# Antibody contacts on the helices of NADH dehydrogenase 1 beta subunit 7

One target arginine stood out in an otherwise rather acidic site, touched by both the heavy and light chains of the starting antibody Fv. It belongs to NADH dehydrogenase [ubiquinone] 1 beta subcomplex subunit 7 from Harpegnathos saltator. Every structure and every effect on binding described here came from computation, not experiment.

Target sequence: MLVSEEDMIAAKIPLNKRDFCAHKYMDLLECQRHHYPFMLKCAHEKHEYHHCLADDAVLRLKEYERERRLLERKKRIQATAA

Starting Fv: VH: EVQLVESGGGLVQPGGSLRLSCAASEFNVRYYYMSWVRQAPGKGLEWVSVITSEGRIYYADSVKGRFTISRDNSKNTLYLQMNSLRAEDTGVYYCARDLLSRFDYWGQGTLVTVSS VL: DIQMTQSPSSLSASVGDRVTITCQASQDVRYLLNWYQQKPGKAPKLLIFDATTLHTGVPSRFSASGSGTDFTFTISSLQPEDIATYYCHQAQDYPLTFGQGTRLEIK

The two are predicted to dock like this:
């Protein structure tokens, strides 16, 4: 279970940050609030957030390629039947 | 209806040990900062410790080296191991959830009494 | 460490009065200052966060202002259910610290 939408709204998280990696964004944000102006103290949280974004992007690309291959197979099957 | 329920308080002699638990429901402790806050009888609130989402831990100077905060994500439970207890550790111990720099949910507390 | 000093330590007021509590930080805490209400025998309850923002469900008679080191908490028209001890809390730096509390009573 990740962070709820209710908590993201209460925390005023921007809509474009309310994605699969929102929990990592919130962790980074809270670290930065506690360590301002020494943001380098949050390098681990920043790395974890960007790592989450990269993993999500790779997963979505794999899902896109899988759907594309299935569509091409469907087209070949339909063309052969014709 | 987030709920936090503390347990494990009691009477203990100076130098003794005690382990507090805080069972959470309706949210997952692994994604939030979680703190312990205590209150001596008739006194104000004192922050004790926090464990962050990434596992960073901070302590008040008065408890460093004696108290250990931890969590068990599979049981959705926060812990405070208290060793080398002193009379000044007496008080009600609250578990609190931190949502971006504020404690939005608190348990009802568990009483720890350290006396000889 | 950042020390938080509340004034007054206690006060009595009549229903309908405006009540003001102040909180002073020993160092700049920017806007990372929260206010809690604690009724006898109960856990604290969040009222106001980030210096001025009302927490969900908190009546509009509660308000707060300030930034940096000087903060003010106000109840515009005191109600009987507002009998409590009020605490300010800085969230700028660890260790997190609370004011010593202000006990509010009804005359």
């Amino acid at each position: 279970m990740l962070v709820s939408e209710e908590d993201m709204i209460a925390a005023k998280i921007p809509l474009n940050k309310r994605d699969f990696c929102a929990h990592k964004y919130m962790d980074l944000l809270e670290c930065q609030r506690h360590h301002y102006p020494f943001m380098l103290k949050c390098a681990h949280e920043k790395h974890e957030y960007h790592h989450c974004l990269a993993d999500d992007a790779v997963l979505r690309l794999k899902e896109y390629e899988r759907e594309r291959r299935l569509l091409e197979r469907k087209k070949r099957i339909q063309a052969t039947a014709a | 209806e987030v709920q936090l329920v503390e347990s494990g308080g009691g009477l203990v002699q100076p130098g003794g040990s005690l382990r507090l638990s805080c069972a959470a429901s309706e949210f997952n402790v692994r994604y939030y900062y979680m703190s312990w806050v205590r209150q001596a009888p008739g006194k104000g609130l004192e922050w004790v410790s926090v464990i962050t989402s990434e596992g960073r831990i901070y302590y008040a100077d008065s408890v460093k080296g004696r108290f250990t905060i931890s969590r068990d994500n599979s049981k959705n439970t926060l812990y405070l191991q208290m060793n080398s207890l002193r009379a000044e550790d007496t008080g009600v111990y609250y578990c609190a959830r931190d949502l971006l720099s504020r404690f939005d949910y608190w348990g009802q507390g568990t009483l720890v009494t350290v006396s000889s | 460490d950042i020390q938080m000093t509340q004034s007054p330590s206690s006060l009595s007021a009549s229903v309908g009065d405006r009540v003001t509590i102040t909180c002073q930080a020993s160092q700049d805490v920017r806007y990372l200052l929260n206010w809690y209400q604690q009724k006898p025998g109960k856990a604290p309850k969040l009222l106001i966060f980030d210096a001025t923002t009302l927490h969900t469900g908190v009546p509009s008679r509660f308000s707060a202002s300030g930034s940096g080191t000087d903060f003010t908490f106000t109840i515009s028209s005191l109600q009987p259910e507002d009998i409590a001890t009020y605490y300010c809390h800085q969230a700028q730096d660890y260790p997190l610290t609370f004011g010593q509390g202000t006990r509010l009573e009804i005359k």

Binder residues carry the prefix H: (heavy) or L: (light), and target residues have none. Numbering is sequential along each chain. Each variant was built on the best design so far and compared with it.

## The heavy-chain loops and the acidic patches

H:Y32S + H:E54R underperformed the starting design in silico. In CDR-H1, H:Tyr32 had rested against Val3 and hydrogen-bonded to Asp7. In CDR-H2, H:Glu54 had paired with Lys24 but lay near the like charges of Asp27 and Glu48. Arginine might seem suited to those acids, but the variant could not be placed reliably, leaving its contacts unknown.

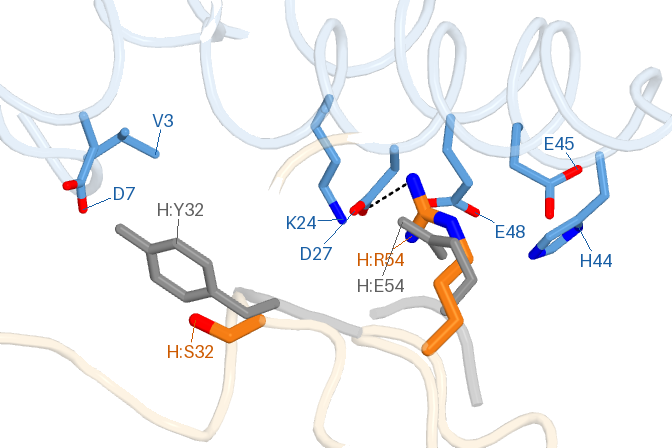
H:Y32S + H:E54R, with old side chains in gray, new ones in orange and target residues, including Val3, Asp7, Lys24 and Asp27, in blue. Throughout, dashed lines are the polar contacts of just the one model drawn; the text counts only contacts that most of the models share.

At the same positions, H:Y32D + H:E54Q also came out behind in the prediction. No dependable pose emerged. Replacing the ring beside Asp7 with another acid could have exchanged a hydrogen bond for repulsion.

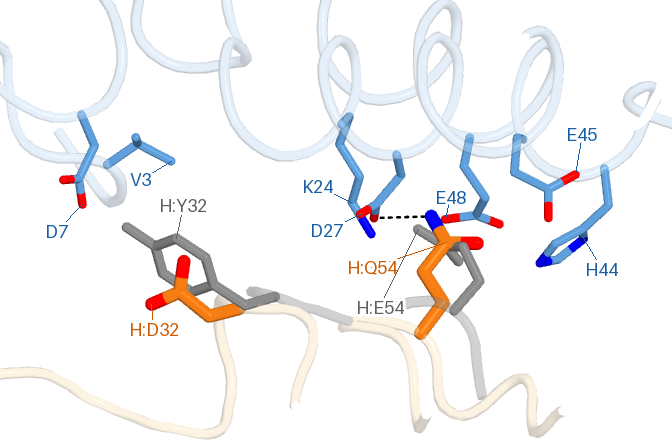
H:Y32D + H:E54Q with target Val3, Asp7, Lys24, Asp27 and Glu48.

H:Y58Q + H:L99N underperformed in silico as well. H:Tyr58 had hydrogen-bonded to His35, while H:Leu99 in CDR-H3 lay against Asp7 and Ala11. The amides may have lacked the reach of one and the nonpolar surface of the other, but the modelled complex was too uncertain to tell.

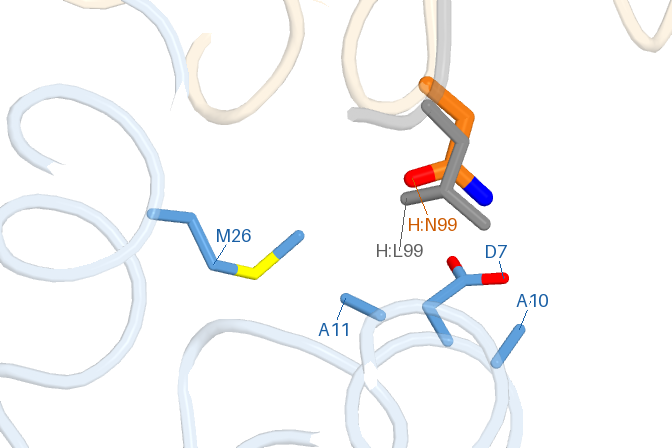
H:L99N with target Asp7, Ala10, Ala11 and Met26.

## The light chain at Arg33 and His34

L:L32P + L:Y94M came out about level in the prediction, and the starting design was retained. L:Leu32 had touched Arg33, and L:Tyr94 had touched His34. The variant docked differently, with proline against Leu40 and methionine against Tyr36 and Pro37, so the tie did not show that the original pose tolerated either substitution.

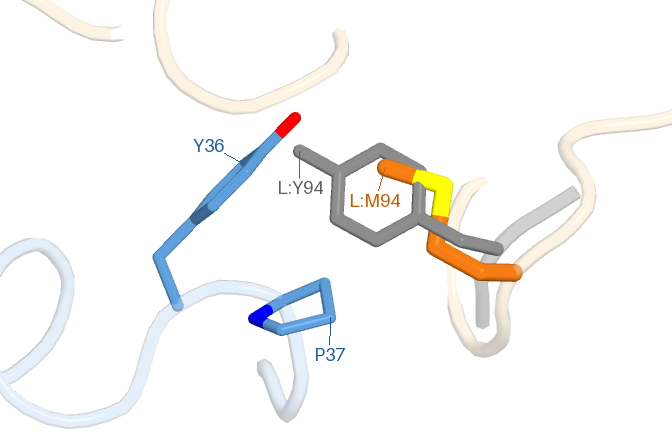
L:Y94M with target Tyr36 and Pro37, the old binder laid onto the new pose.

## CDR-H2 and CDR-H3 along Asp27 and Glu30

H:E54Q + H:D98L outperformed the starting design in silico and became the best design so far. H:Gln54 gave up the Lys24 salt bridge and hydrogen-bonded to Asp27. In CDR-H3, H:Leu98 only grazed Glu30, but it removed a carboxylate from beside that acid. H:Ser101 also gained a side-chain hydrogen bond to Glu30, while H:Tyr58 lost its bond to His35.

Relief of charge repulsion was the likely benefit, though neither substitution was tested alone. Since H:E54Q had also appeared in a losing variant, suspicion for that earlier loss fell on H:Y32D.

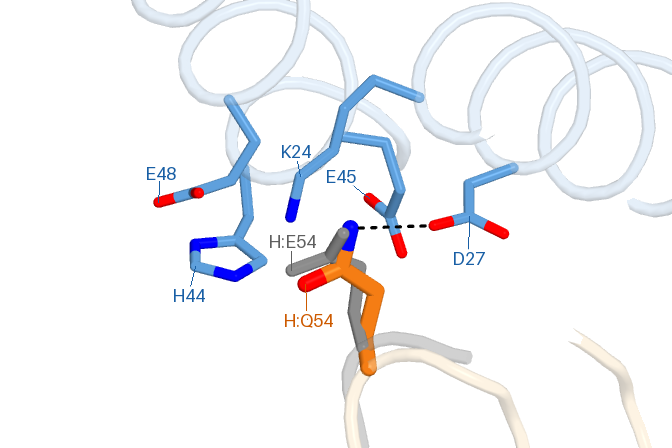
H:E54Q with target Lys24, Asp27, His44, Glu45 and Glu48.

With H:L99Y + H:R102Y, the design came out far behind in the prediction. H:Leu99 had contacted Asp7, and H:Arg102 had hydrogen-bonded to the Ala10 backbone, despite lying near Arg33. Two aromatic rings may have crowded this part of CDR-H3, although there was no trustworthy pose to confirm it.

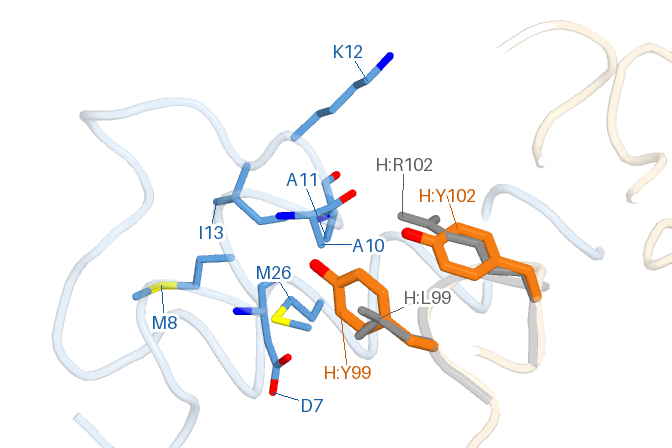
H:L99Y + H:R102Y laid onto the earlier design's pose, with target Asp7, Ala10, Ala11 and Met26.

H:S53V + H:Q54S came out ahead in the prediction, and both substitutions were carried forward. Each old residue had hydrogen-bonded to Asp27. Now H:Val53 rested against it, while H:Ser54 bonded to it through both backbone and side chain and also reached Glu45. In neighbouring CDR-H1, H:Tyr33 gained a hydrogen bond to Asp27, and H:Tyr32 gained one to the Ser4 backbone. A compact nonpolar residue beside a short hydroxyl side chain may have let both loops settle more closely.

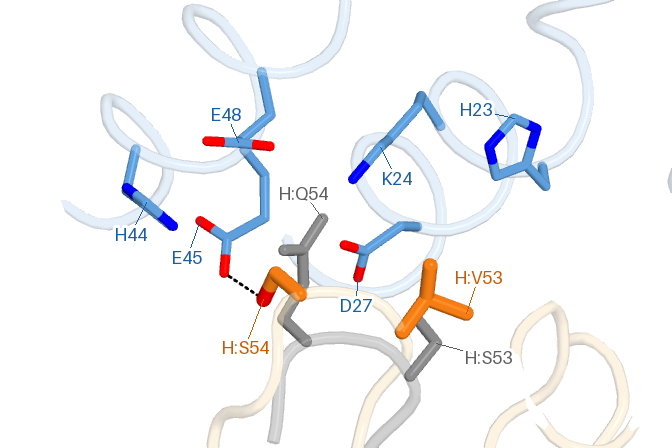
H:S53V + H:Q54S with target His23, Asp27, His44 and Glu45.

H:L100Y + L:Q92Y underperformed by a wide margin in silico. H:Leu100 had nestled among Ala11, Leu29 and Glu30, and L:Gln92 in CDR-L3 had hydrogen-bonded with His34. The variant found no convincing placement. Tyrosine may have been too large for the leucine's niche, but the light-chain substitution could also have contributed.

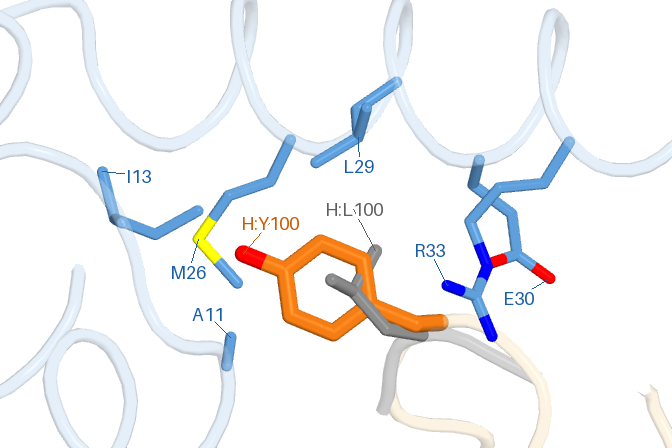
H:L100Y laid onto the earlier design's pose, with target Ala11, Leu29, Glu30 and Arg33.

The pair H:V53W + H:S101F likewise came out far behind in the prediction. H:Val53 had fitted against Asp27, and the H:Ser101 hydroxyl had bonded to Glu30 and Arg33. Phenylalanine cannot supply those side-chain bonds, and both replacements added considerable bulk. Without a reliable pose, crowding remained a conjecture.

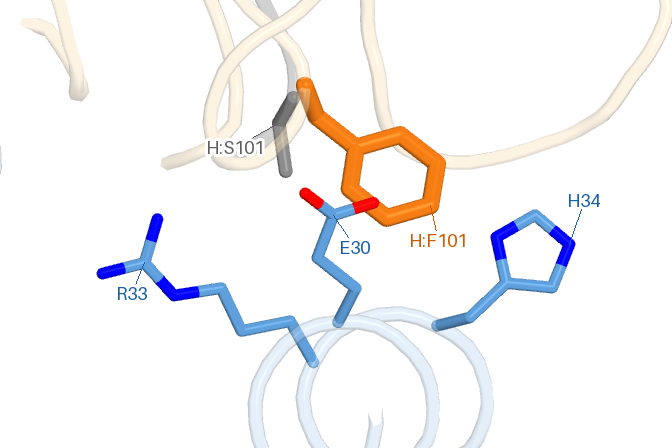
H:S101F with target Glu30, Arg33 and His34.

H:S101F + L:R30Y underperformed in silico, though less severely. H:Phe101 kept the backbone bond to Glu30 and lay against Glu30 and Arg33, but the hydroxyl's bonds were gone. In CDR-L1, L:Arg30 had bonded to the Arg33 backbone and touched Tyr36, whereas tyrosine simply leaned on Arg33. The salt bridge from L:Asp50 to Arg33 also disappeared. Extra nonpolar contact apparently did not compensate for the polar network around that arginine.

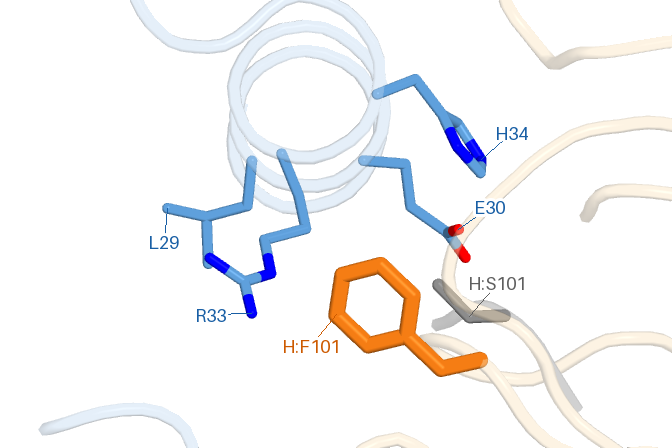
H:S101F with target Leu29, Glu30, Arg33 and His34.

Back in CDR-H2, H:V53S + H:S54R came out far behind in the prediction. The new contacts looked attractive: H:Ser53 hydrogen-bonded to Asp27, and H:Arg54 bonded to His44 and formed a salt bridge with Glu45. However, position 54 no longer held Asp27, H:Tyr33 lost its packing and side-chain bond there, and H:Tyr32 lost its bond to Ser4. The fit of the two loops seemed to matter more than an added charge pair.

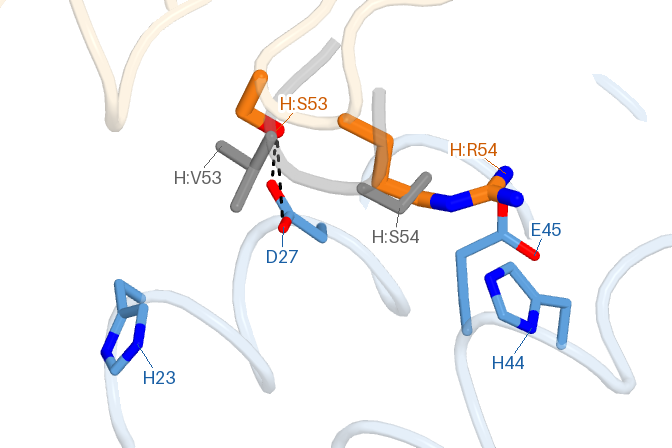
H:V53S + H:S54R with target His23, Asp27, His44 and Glu45.

## CDR-H1 and its neighbours, from the target's N terminus to Glu30

H:Y32T + H:Y33M underperformed heavily in silico. H:Tyr32 had engaged Val3, Ser4 and Asp7, whereas threonine made no lasting contact. H:Met33 still touched Glu30 but lost the tyrosine's packing and hydrogen bonds at Asp27. Neither replacement combined a broad ring with a far-reaching hydroxyl, which plausibly explained the loss.

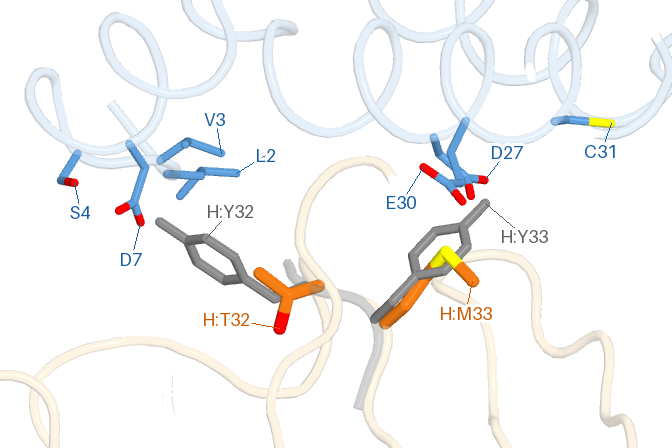
H:Y32T + H:Y33M with target Val3, Ser4, Asp7, Asp27 and Glu30.

The prediction also put H:Y32S + L:R30Y far behind. Like threonine, H:Ser32 kept no steady hold on the target. L:Tyr30 lay against Tyr36 and Pro37 without the arginine's bond to the Arg33 backbone, and H:Ser54 lost bonds to Asp27 and Glu45. Every variant replacing H:Tyr32 had fallen behind, suggesting that the ring mattered, although each carried a second substitution.

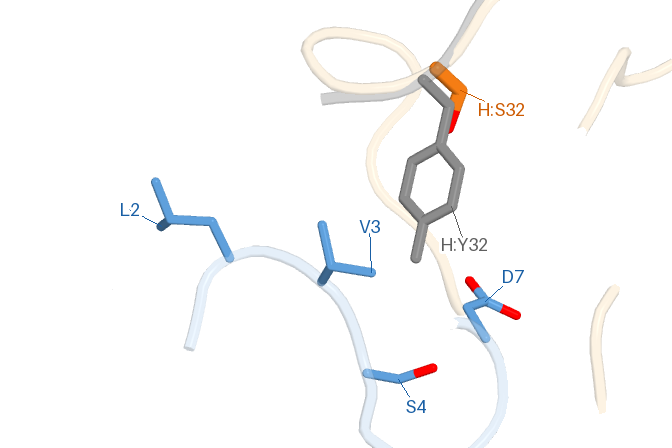
H:Y32S with target Leu2, Val3, Ser4 and Asp7.

H:L98K + L:D93G outperformed the best design so far in silico and took its place. Where leucine had only brushed Glu30, H:Lys98 formed a salt bridge. H:Leu100 gained a backbone bond to Glu30, while H:Ser101 lost its side-chain bond there. L:Gly93, like the aspartate before it, hardly met His34. The salt bridge was the more evident explanation, consistent with the progression from acidic to neutral to basic at heavy-chain position 98, but a contribution from glycine could not be excluded.

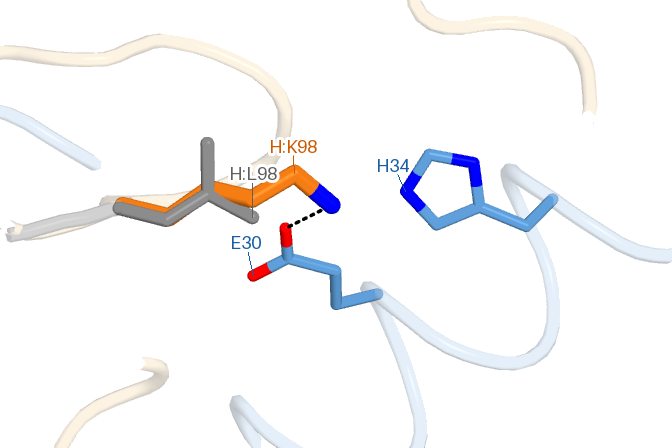
H:L98K with target Glu30 and His34.

H:Y31N + H:Y33F came out behind this updated design in the prediction. H:Asn31 preserved the tyrosine's contacts with Leu2 and His23 and added a bond to the Leu2 backbone. H:Phe33 still lay against Asp27 and Glu30 but could not hydrogen-bond to Asp27. H:Leu100 also lost its backbone bonds to Glu30 and Arg33. The missing hydroxyl at position 33 was a plausible cause, though it was not isolated.

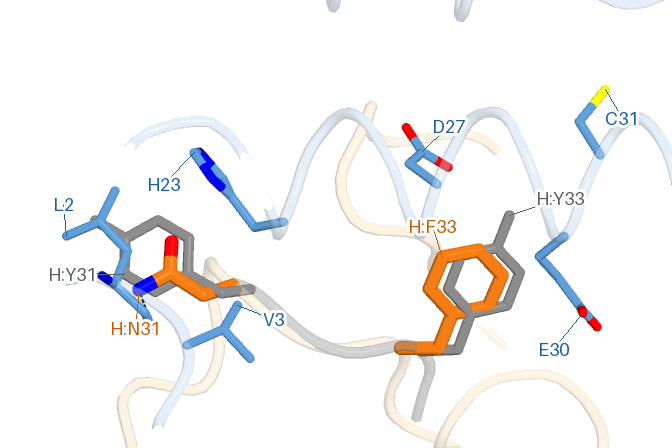
H:Y31N + H:Y33F with target Leu2, His23, Asp27 and Glu30.

In silico, H:Y33E + L:F49Y underperformed too. H:Glu33 lost the tyrosine's bond to Asp27 and put a negative charge near both Asp27 and Glu30. The light-chain framework residue only skimmed Ala10 as phenylalanine, and Ala10 and Lys12 as tyrosine, making repulsion at H:Glu33 the likelier cause.

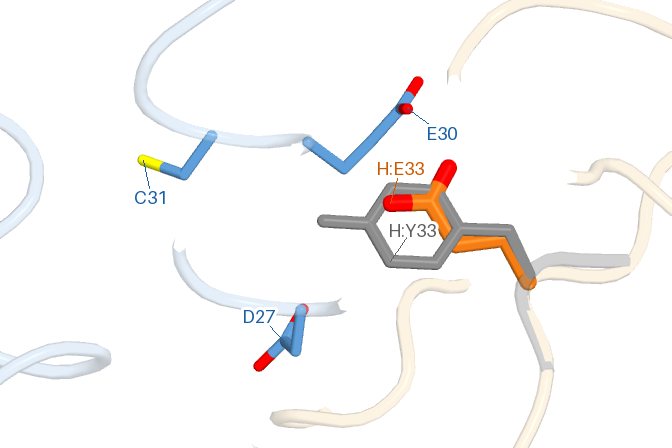
H:Y33E with target Asp27, Glu30 and Cys31.

## The interface as a whole

The best design overall came from the H:L98K + L:D93G variant and differed from the start by H:S53V + H:E54S + H:D98K + L:D93G. It came out far ahead of the starting Fv in the prediction, with moderate confidence in its modelled interface.

Final Fv: VH: EVQLVESGGGLVQPGGSLRLSCAASEFNVRYYYMSWVRQAPGKGLEWVSVITVSGRIYYADSVKGRFTISRDNSKNTLYLQMNSLRAEDTGVYYCARKLLSRFDYWGQGTLVTVSS VL: DIQMTQSPSSLSASVGDRVTITCQASQDVRYLLNWYQQKPGKAPKLLIFDATTLHTGVPSRFSASGSGTDFTFTISSLQPEDIATYYCHQAQGYPLTFGQGTRLEIK

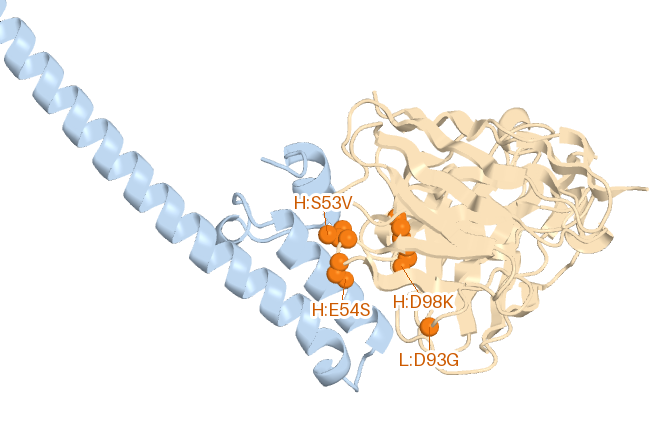
The final complex, with the target in pale blue, the binder in pale orange and side chains that differ from the start as orange spheres.

The predictions favored meeting Asp27, Glu30 and Glu45 with hydrogen-bond donors and well-placed positive charge. H:Lys98 paired with Glu30, compact H:Val53 and H:Ser54 fitted against Asp27, and H:Arg56 paired with Glu45. They also favored keeping tyrosine's ring and hydroxyl at H:Tyr32, facing Val3, Ser4 and Asp7, and at H:Tyr33, facing Asp27 and Glu30.

In CDR-H3, the preferred design kept H:Arg97 paired with Asp7, aliphatic H:Leu99 and H:Leu100 against Met26, Ala11 and Leu29, and H:Arg102 at the Ala10 backbone. Arg33 was held by polar partners: small H:Ser101, acidic L:Asp50 and, at its backbone, L:Arg30.

The predictions disfavored acids at heavy-chain positions 32, 33, 54 and 98, arginine at 54, and aromatic bulk at 53 or 99 through 102. Because all substitutions were tested in pairs, these preferences remained inferences, best supported where several variants agreed.